# A nanobody against a bacterial DUF4911 protein

Let us begin with an asparagine. It sits on a helix of our target, a bacterial DUF4911 domain-containing protein, with a lysine one turn along and leucines beside it. Every structure and binding effect I describe was computed rather than measured.

Here is the target: MREIKARIILLKLPVPKIGLFTALMDGSGRNAVVRTKEKKKDLVYVIATPDTYERTLEVLNYIKRHIPELEILGEVSSEELDIG

And here is the starting nanobody: DVQLVESGGGSVQAGGSLRLSCAASGKTSRIYVMGWFRQAPGKEREGVAAGNTRDGSTYYADSVKGRFTVSLDNAENTVYLQMNSLKPEDTALYYCAAAPLNLGPRYFDRSINYWGQGTQVTVSS

Here is the predicted structure of the unmutated complex.
């Protein structure tokens, strides 16, 4: 039995820019789900599948050119999602 | 679609120097961070040094800071590791690595998609 595991990327960006970020993610083909980290206002998870992971990275690099304040903090484990 | 080829490994006496090179080929425009990891027998693989190809920022592990220097030649898609004042504990298999994500080099170990085959560095006392 094969298990599909999410590939999760942690980001940090100013709260006023989250709407723009989400719009740019949606406009790039909906390759991943965007969630804010609970009440940690400037942290955002981008949740991709193994199949969409590489495309999602390309989209994030593109968005960073438009939102220079975007900090890409790298991939995190699903265990970190359970804690947060 | 990206290949990394290391060179420059070898054997040296303690206090000596070596320079590692890693050339990237293929879809190199996708590379944002390049750097080096190492793994000694019986130990976990650890990050050594990394550089961001876009802004030139760098990161060094505390154990090598001041002794090792990472540098990038963007025109040649090549990362170098100058290793000075080598110690026996630097003995390890050194891997070139690259990330297709524009992140700060201190987060490099979180998003590596491309690895070289590794080059052995042996430092004898």
């Amino acid at each position: 039995m094969r298990e599909i595991k999410a590939r999760i990327i942690l980001l940090k960006l100013p709260v006023p820019k989250i709407g723009l970020f989400t719009a740019l993610m949606d406009g790039s083909g909906r390759n991943a789900v965007v969630r804010t980290k609970e009440k940690k206002k400037d942290l955002v998870y981008v949740i991709a599948t193994p199949d969409t992971y590489e495309r999602t990275l390309e989209v994030l690099n593109y968005i960073k050119r438009h939102i220079p304040e975007l900090e890409i903090l790298g991939e995190v484990s699903s265990e970190e999602l359970d804690i947060g | 679609d990206v290949q990394l080829v290391e060179s420059g490994g070898g054997s040296v006496q303690a206090g000596g120097s070596l320079r590692l090179s890693c050339a990237a080929s293929g879809k190199t425009s996708r590379i944002y961070v390049m750097g080096w990891f190492r793994q000694a027998p019986g130990k976990e693989r650890e990050g050594v040094a990394a550089g961001n190809t876009r802004d030139g920022s760098t990161y060094y592990a505390d154990s090598v800071k001041g002794r090792f220097t990472v540098s990038l030649d963007n025109a040649e898609n090549t990362v170098y590791l100058q290793m000075n004042s080598l110690k026996p504990e630097d003995t390890a298999l050194y891997y070139c690595a690259a990330a297709p994500l524009n992140l700060g080099p201190r987060y490099f170990d979180r998003s590596i998609n491309y690895w070289g085959q590794g080059t052995q560095v042996t430092v004898s006392s």

Numbering runs sequentially along each chain, with no antibody scheme. That asparagine is the target's Asn61, and the binder met it with Tyr32 from CDR1 and the backbone of CDR3. The rest of CDR3 reached across to a target strand, Glu71 to Glu75. This design was our first running best.

## N102D

Carrying N102D, the binder was predicted to be far weaker than the running best. In CDR3, Asn102 had hydrogen-bonded through its backbone to the target's Asn61 and rested against Lys64. An aspartate beside a lysine sounds attractive, yet no reliable pose emerged, and the old contacts do not tell us why.

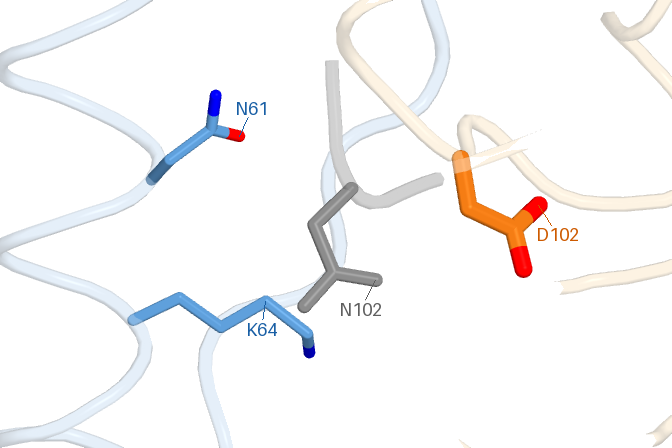
N102D, overlaid on the earlier pose near Asn61 and Lys64, with the old side chain gray, the new one orange and target residues blue. Each close-up shows one of several predicted models, with close polar atoms joined by dashes; a bond that most other predictions lack is treated as absent in the text.

## L101R

The computed verdict on L101R was much worse binding. Leu101, in CDR3, had nestled against the target's Leu57, Leu60 and Ile72, where helix meets strand. With arginine the complex could not be placed with confidence, probably because a charged group is costly to bury among hydrocarbon side chains.

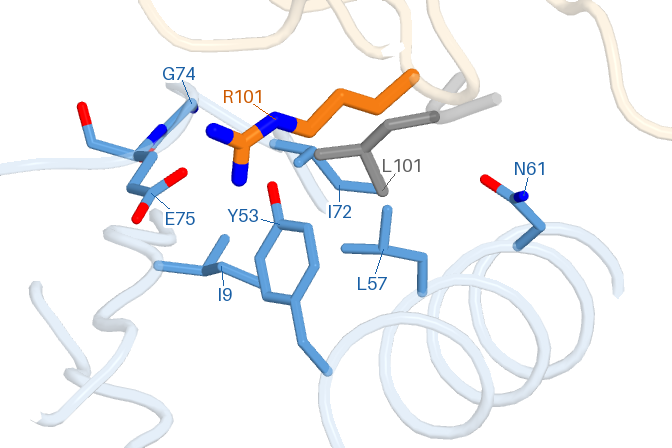
L101R, overlaid on the earlier pose near the target's Leu57, Asn61 and Ile72.

## F108L

With F108L in place, the binder fell far below the running best in the prediction. Phe108 had made no lasting target contact, so the interface does not explain why the pose became uncertain. Perhaps its ring supported the CDR3 loop itself.

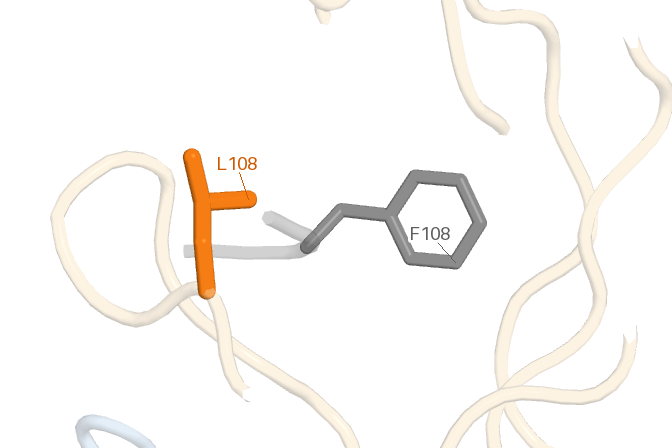
F108L, overlaid on the earlier pose, with no target residue close enough to draw.

## L103R, G104P, Y107P and S111K

Carrying L103R, G104P, Y107P and S111K, the binder was expected to be far weaker. These CDR3 positions had faced the target's strand: Leu103 lay on Ile72, Gly104 grazed it, Tyr107 covered Leu73, and Ser111 hydrogen-bonded to the Glu75 backbone. No dependable pose remained. New charges or stiffening prolines could be responsible, but we cannot separate them.

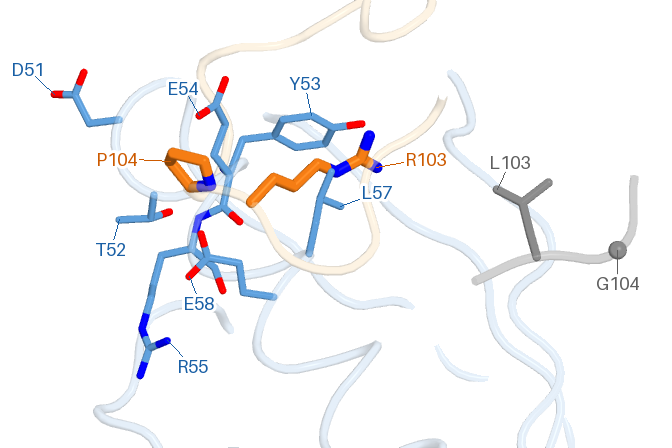
L103R and G104P, overlaid on the earlier pose, with target residues including Tyr53, Glu54 and Leu57.

## R30I, A99S, D109H and N113H

Together, R30I, A99S, D109H and N113H improved predicted binding, giving a new running best. In CDR1, Ile30 gave up the arginine's salt bridge to the target's Glu58. In CDR3, positions 99 and 109 still made no steady contact, while His113 settled against the target's Tyr53, which asparagine had only brushed. The binder's Arg110 also gained packing with Val76 and a salt bridge to Glu80. Ring-against-ring contact may have helped, though no substitution was isolated.

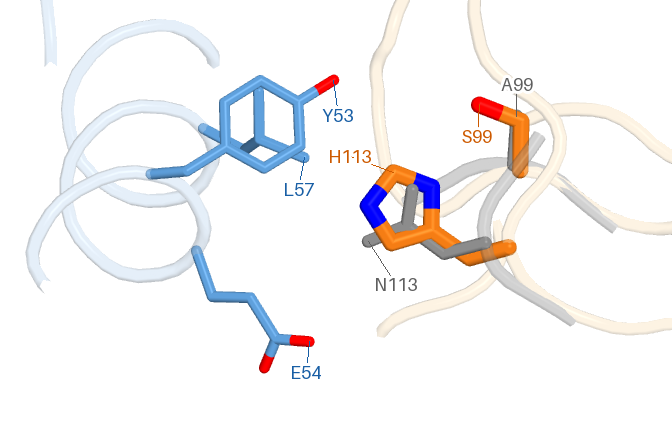
N113H and A99S, with the target's Tyr53, Glu54 and Leu57.

## N102D and I112V

With N102D and I112V in place, the modelled binder outperformed the running best and replaced it. Asp102 kept the backbone bond to the target's Asn61, packed against it, and added a backbone bond and a salt bridge to Lys64. Position 112 made no steady contact before or after. Remember that N102D alone had fared badly in the starting design. Its effect apparently depended on the surrounding sequence, or Val112 contributed indirectly.

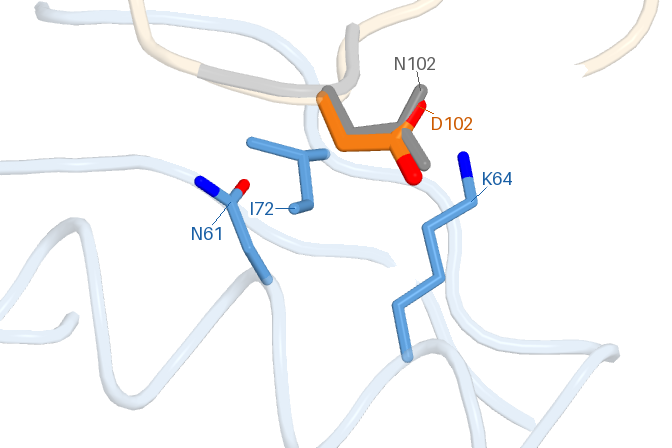
N102D, with the target's Asn61, Lys64 and Ile72.

## L101G

Carrying L101G, the binder was predicted to be much weaker than the running best. Glycine removed the side chain that had filled the space among the target's Leu57, Leu60 and Ile72, and no convincing pose was found. Presumably the patch was left empty and the loop became looser.

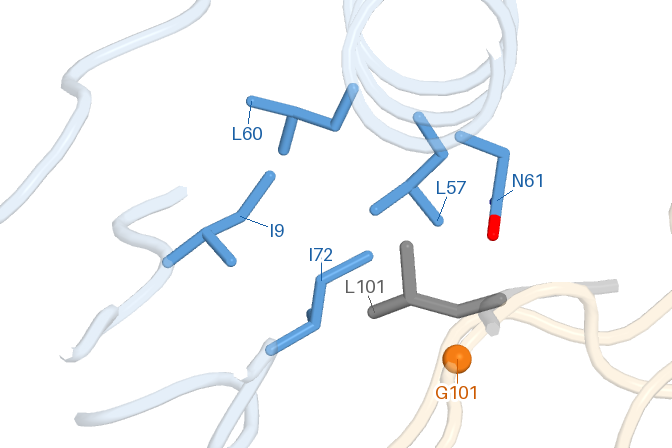
L101G, with the target's Leu57, Leu60 and Ile72.

## Y107V and R110Y

The pair Y107V and R110Y made computed binding far worse. The binder's Tyr107 had covered the target's Leu73, while Arg110 had bonded to that residue's backbone and lain along Gly74 to Val76. The pose was now uncertain. Valine has less reach, and a rigid ring may follow a strand poorly, so either could have mattered.

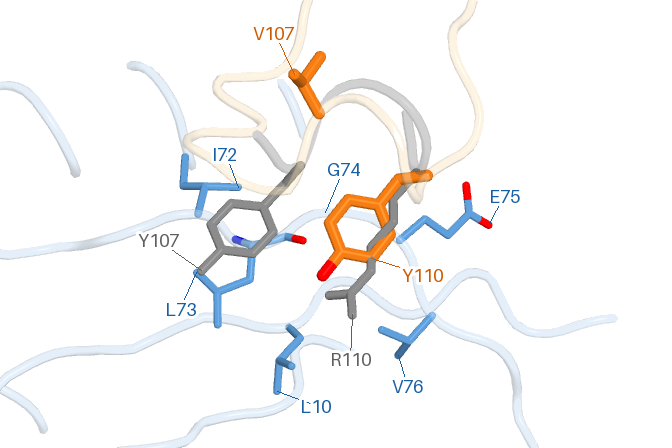
R110Y and Y107V, overlaid on the earlier pose beside the target's Ile72 to Val76.

## D102P, Y107N and H113N

With D102P, Y107N and H113N in place, the binder was predicted to trail the running best badly. Asp102 had held the target's Asn61 and Lys64, Tyr107 had covered Leu73, and His113 had packed against Tyr53 and Leu57, hydrogen-bonding to the tyrosine. Losing a charge and both rings may have been too much at once, and no trustworthy pose emerged.

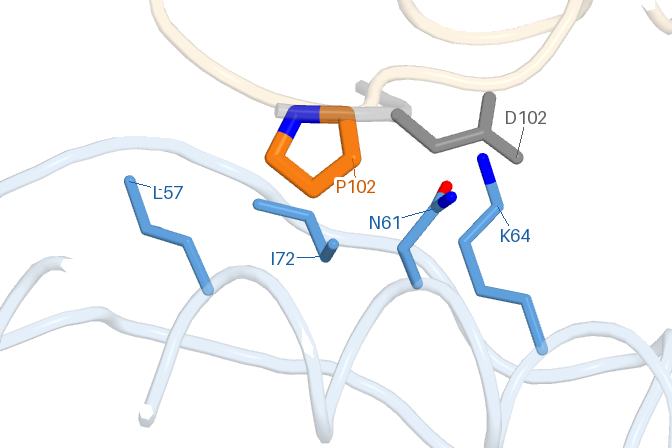
D102P, with the target's Asn61 and Lys64.

## L101W

Carrying L101W, the binder was expected to be far weaker. Tryptophan is hydrophobic, like the leucine it replaced against the target's Leu57, Leu60 and Ile72, yet it gave no reliable pose. Taken with glycine and arginine, this suggests that the patch selects for size and shape as well as greasiness.

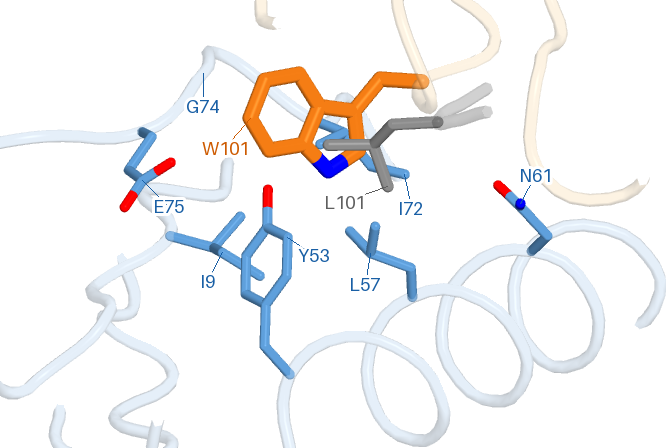
L101W, with target residues including Ile9, Leu57 and Ile72.

## S99A, P100S, Y107N and R110K

The prediction for S99A, P100S, Y107N and R110K was much worse binding, with no settled pose. Ser99 had made no steady contact, but Pro100 had bonded through its backbone to the target's Asn61, and Tyr107 and Arg110 had held the strand from Leu73 to Val76. Uncovering Leu73 is one possible cause among several.

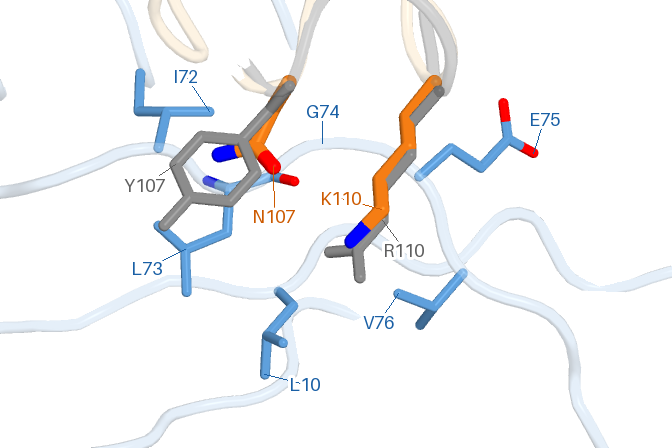
R110K and Y107N, overlaid on the earlier pose beside the target's Leu73 to Val76.

## P100A

With P100A in place, the modelled binder far outperformed the running best and took over. Alanine kept proline's backbone bond to the target's Asn61. Next door, the binder's Leu101 gained contact with the target's Ile9, while Asp102 lost its salt bridge and backbone bond to Lys64. Those exchanges hardly explain so large a gain. Removing the proline ring may have let CDR3 sit more comfortably.

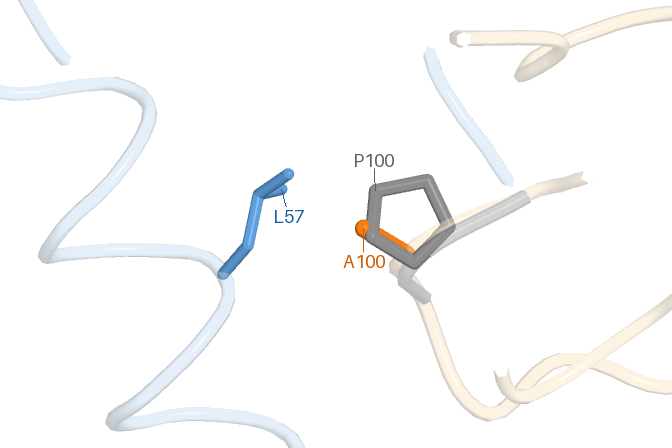
P100A, with the target's Leu57.

## Y32L, L101M and D102S

Carrying Y32L, L101M and D102S, the binder was predicted to be much weaker. Tyr32 and Asp102 had flanked the target's Asn61, and Leu101 had occupied the hydrophobic patch, now including Ile9. Even methionine, a mild replacement, is more flexible than leucine, but with Asn61's other neighbours changed too, we cannot say what unsettled the pose.

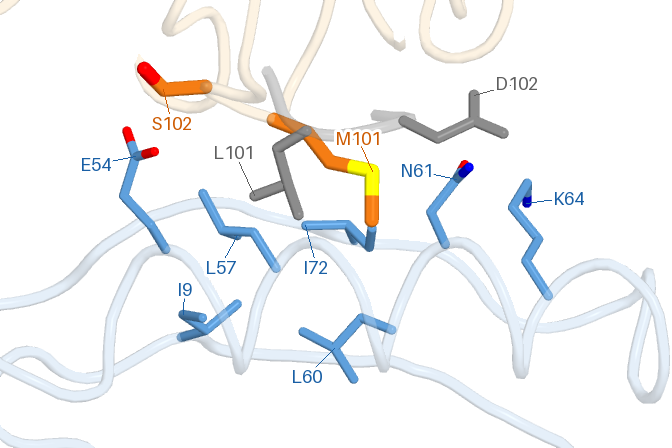
L101M and D102S, with the target's Leu57, Leu60, Asn61, Lys64 and Ile72.

## K27Y, Y32W, L101R and R110K

Combining K27Y, Y32W, L101R and R110K made predicted binding far worse and left the pose undetermined. In CDR1, Lys27 had only skimmed the target's Glu54, and Tyr32 had leaned on Asn61. In CDR3, Arg110 had followed the strand. The natural suspect is arginine in Leu101's hydrophobic seat, since it had already fared badly alone.

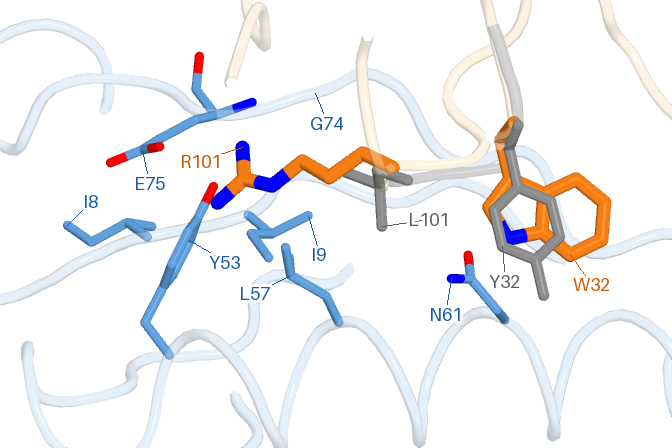
L101R and Y32W, overlaid on the earlier pose near the target's Ile9, Leu57 and Asn61.

## G104N, R110K and S111A

With G104N, R110K and S111A in place, the binder beat the running best in the prediction and was carried forward. Asn104 lost glycine's faint touch on the target's Ile72. Lys110 gave up the bond to Leu73 and some packing, but stayed on Gly74 and paired backbone to backbone with Glu75. Ala111 lost serine's bond to Glu75, and Leu101 left Ile9. These mostly thinner contacts do not explain the gain, though lysine at 110 was evidently tolerated here.

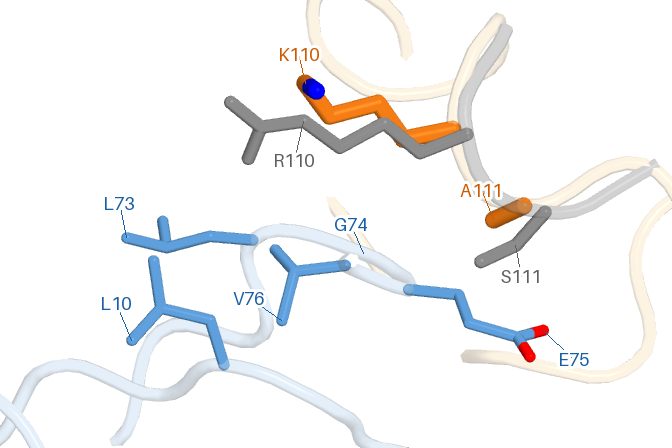
R110K and S111A, with the target's Leu73, Gly74, Glu75 and Val76.

## L103P, Y107R and H113L

Carrying L103P, Y107R and H113L, the binder was expected to be far weaker. Leu103 had rested on the target's Ile72, Tyr107 on Leu73, and His113 on Tyr53 and Leu57. No credible pose survived. Proline restricts the loop, arginine brings charge to a hydrophobic contact, and leucine cannot make histidine's hydrogen bond to Tyr53, so each may have contributed.

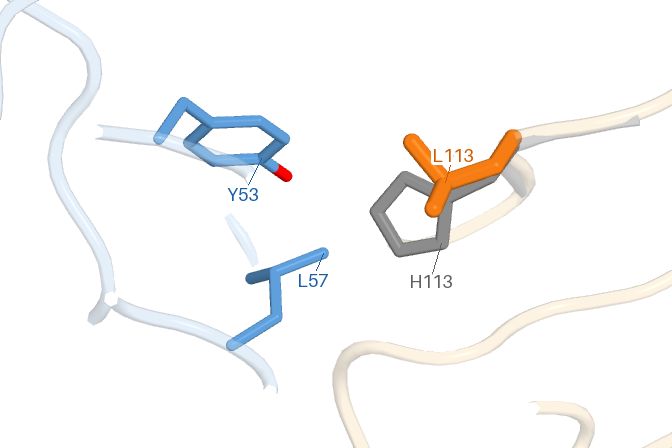
H113L, overlaid on the earlier pose beside the target's Tyr53 and Leu57.

## L101F, D102L and A111G

Computed binding was much worse with L101F, D102L and A111G, although here we had a pose to inspect. Phe101 kept the target's Leu57 and Ile72 and reached Ile9 and Gly74, but lost Leu60. Leu102 kept the backbone bond to Asn61 and packed on it and Lys64, without aspartate's charge. Gly111 lost a light touch on Gly74, and the binder's Arg106 gained a salt bridge to Glu71. A poorer fit at 101 is plausible but unproven.

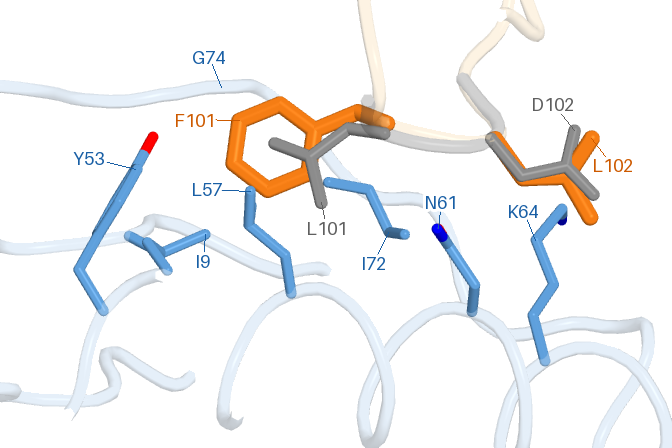
L101F and D102L, with target residues including Leu57, Asn61, Lys64 and Ile72.

## D102N and N104G

With D102N and N104G in place, the binder was predicted to fall far short of the running best. Both restored starting residues. Asn102 met the target's Asn61 and Lys64 just as aspartate had, Gly104 grazed Ile72 again, and Leu101 regained Ile9. The contacts offer little explanation. Lost attraction to Lys64 or a more flexible loop might account for it.

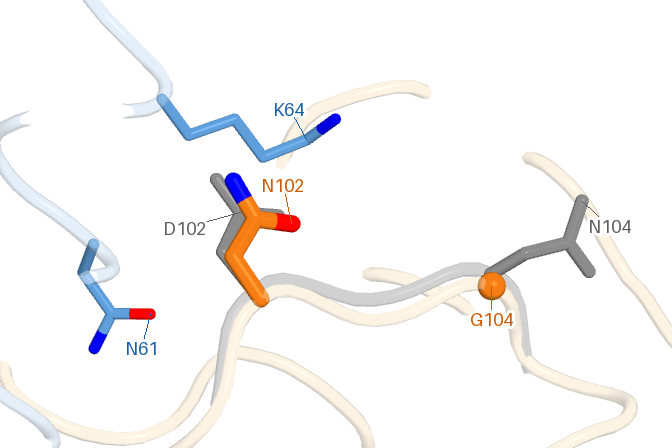
D102N and N104G, with the target's Asn61 and Lys64.

## What this target wants

The best design overall carried R30I, A99S, P100A, N102D, G104N, D109H, R110K, S111A, I112V and N113H. It was predicted to bind far better than the start, with a confidently modelled interface.

Here is its sequence: DVQLVESGGGSVQAGGSLRLSCAASGKTSIIYVMGWFRQAPGKEREGVAAGNTRDGSTYYADSVKGRFTVSLDNAENTVYLQMNSLKPEDTALYYCAASALDLNPRYFHKAVHYWGQGTQVTVSS

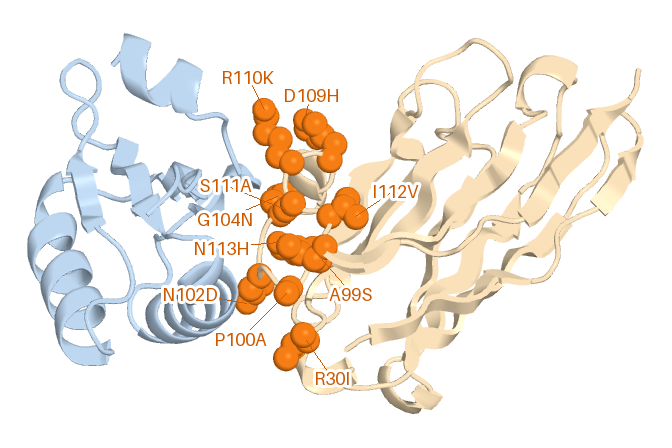
The whole final complex, with the target pale blue, the binder pale orange and side chains that differ from the start as orange spheres.

So what should you take away? The predictions favor leucine at binder position 101, against the target's Leu57, Leu60 and Ile72. They favor alanine over proline at 100, with the backbone at 100 and 102 bonding to the target's Asn61 and the binder's Tyr32 alongside. Aspartate at 102, near the target's Lys64, was favored only in the later designs and never in isolation.

Along the target's strand, the predictions favor keeping the binder's Leu103 on Ile72 and Tyr107 on Leu73, with lysine or arginine at 110 lying along Gly74 and Glu75. Histidine at 113 appears to suit the target's Tyr53. All of these preferences rest on grouped substitutions, so hold them more loosely.

The predictions argue against charge, a large ring or a missing side chain at 101, and against casually trimming the binder's Phe108, despite its lack of steady target contact. They also give little reason to chase salt bridges, since the best design's modelled interface had none.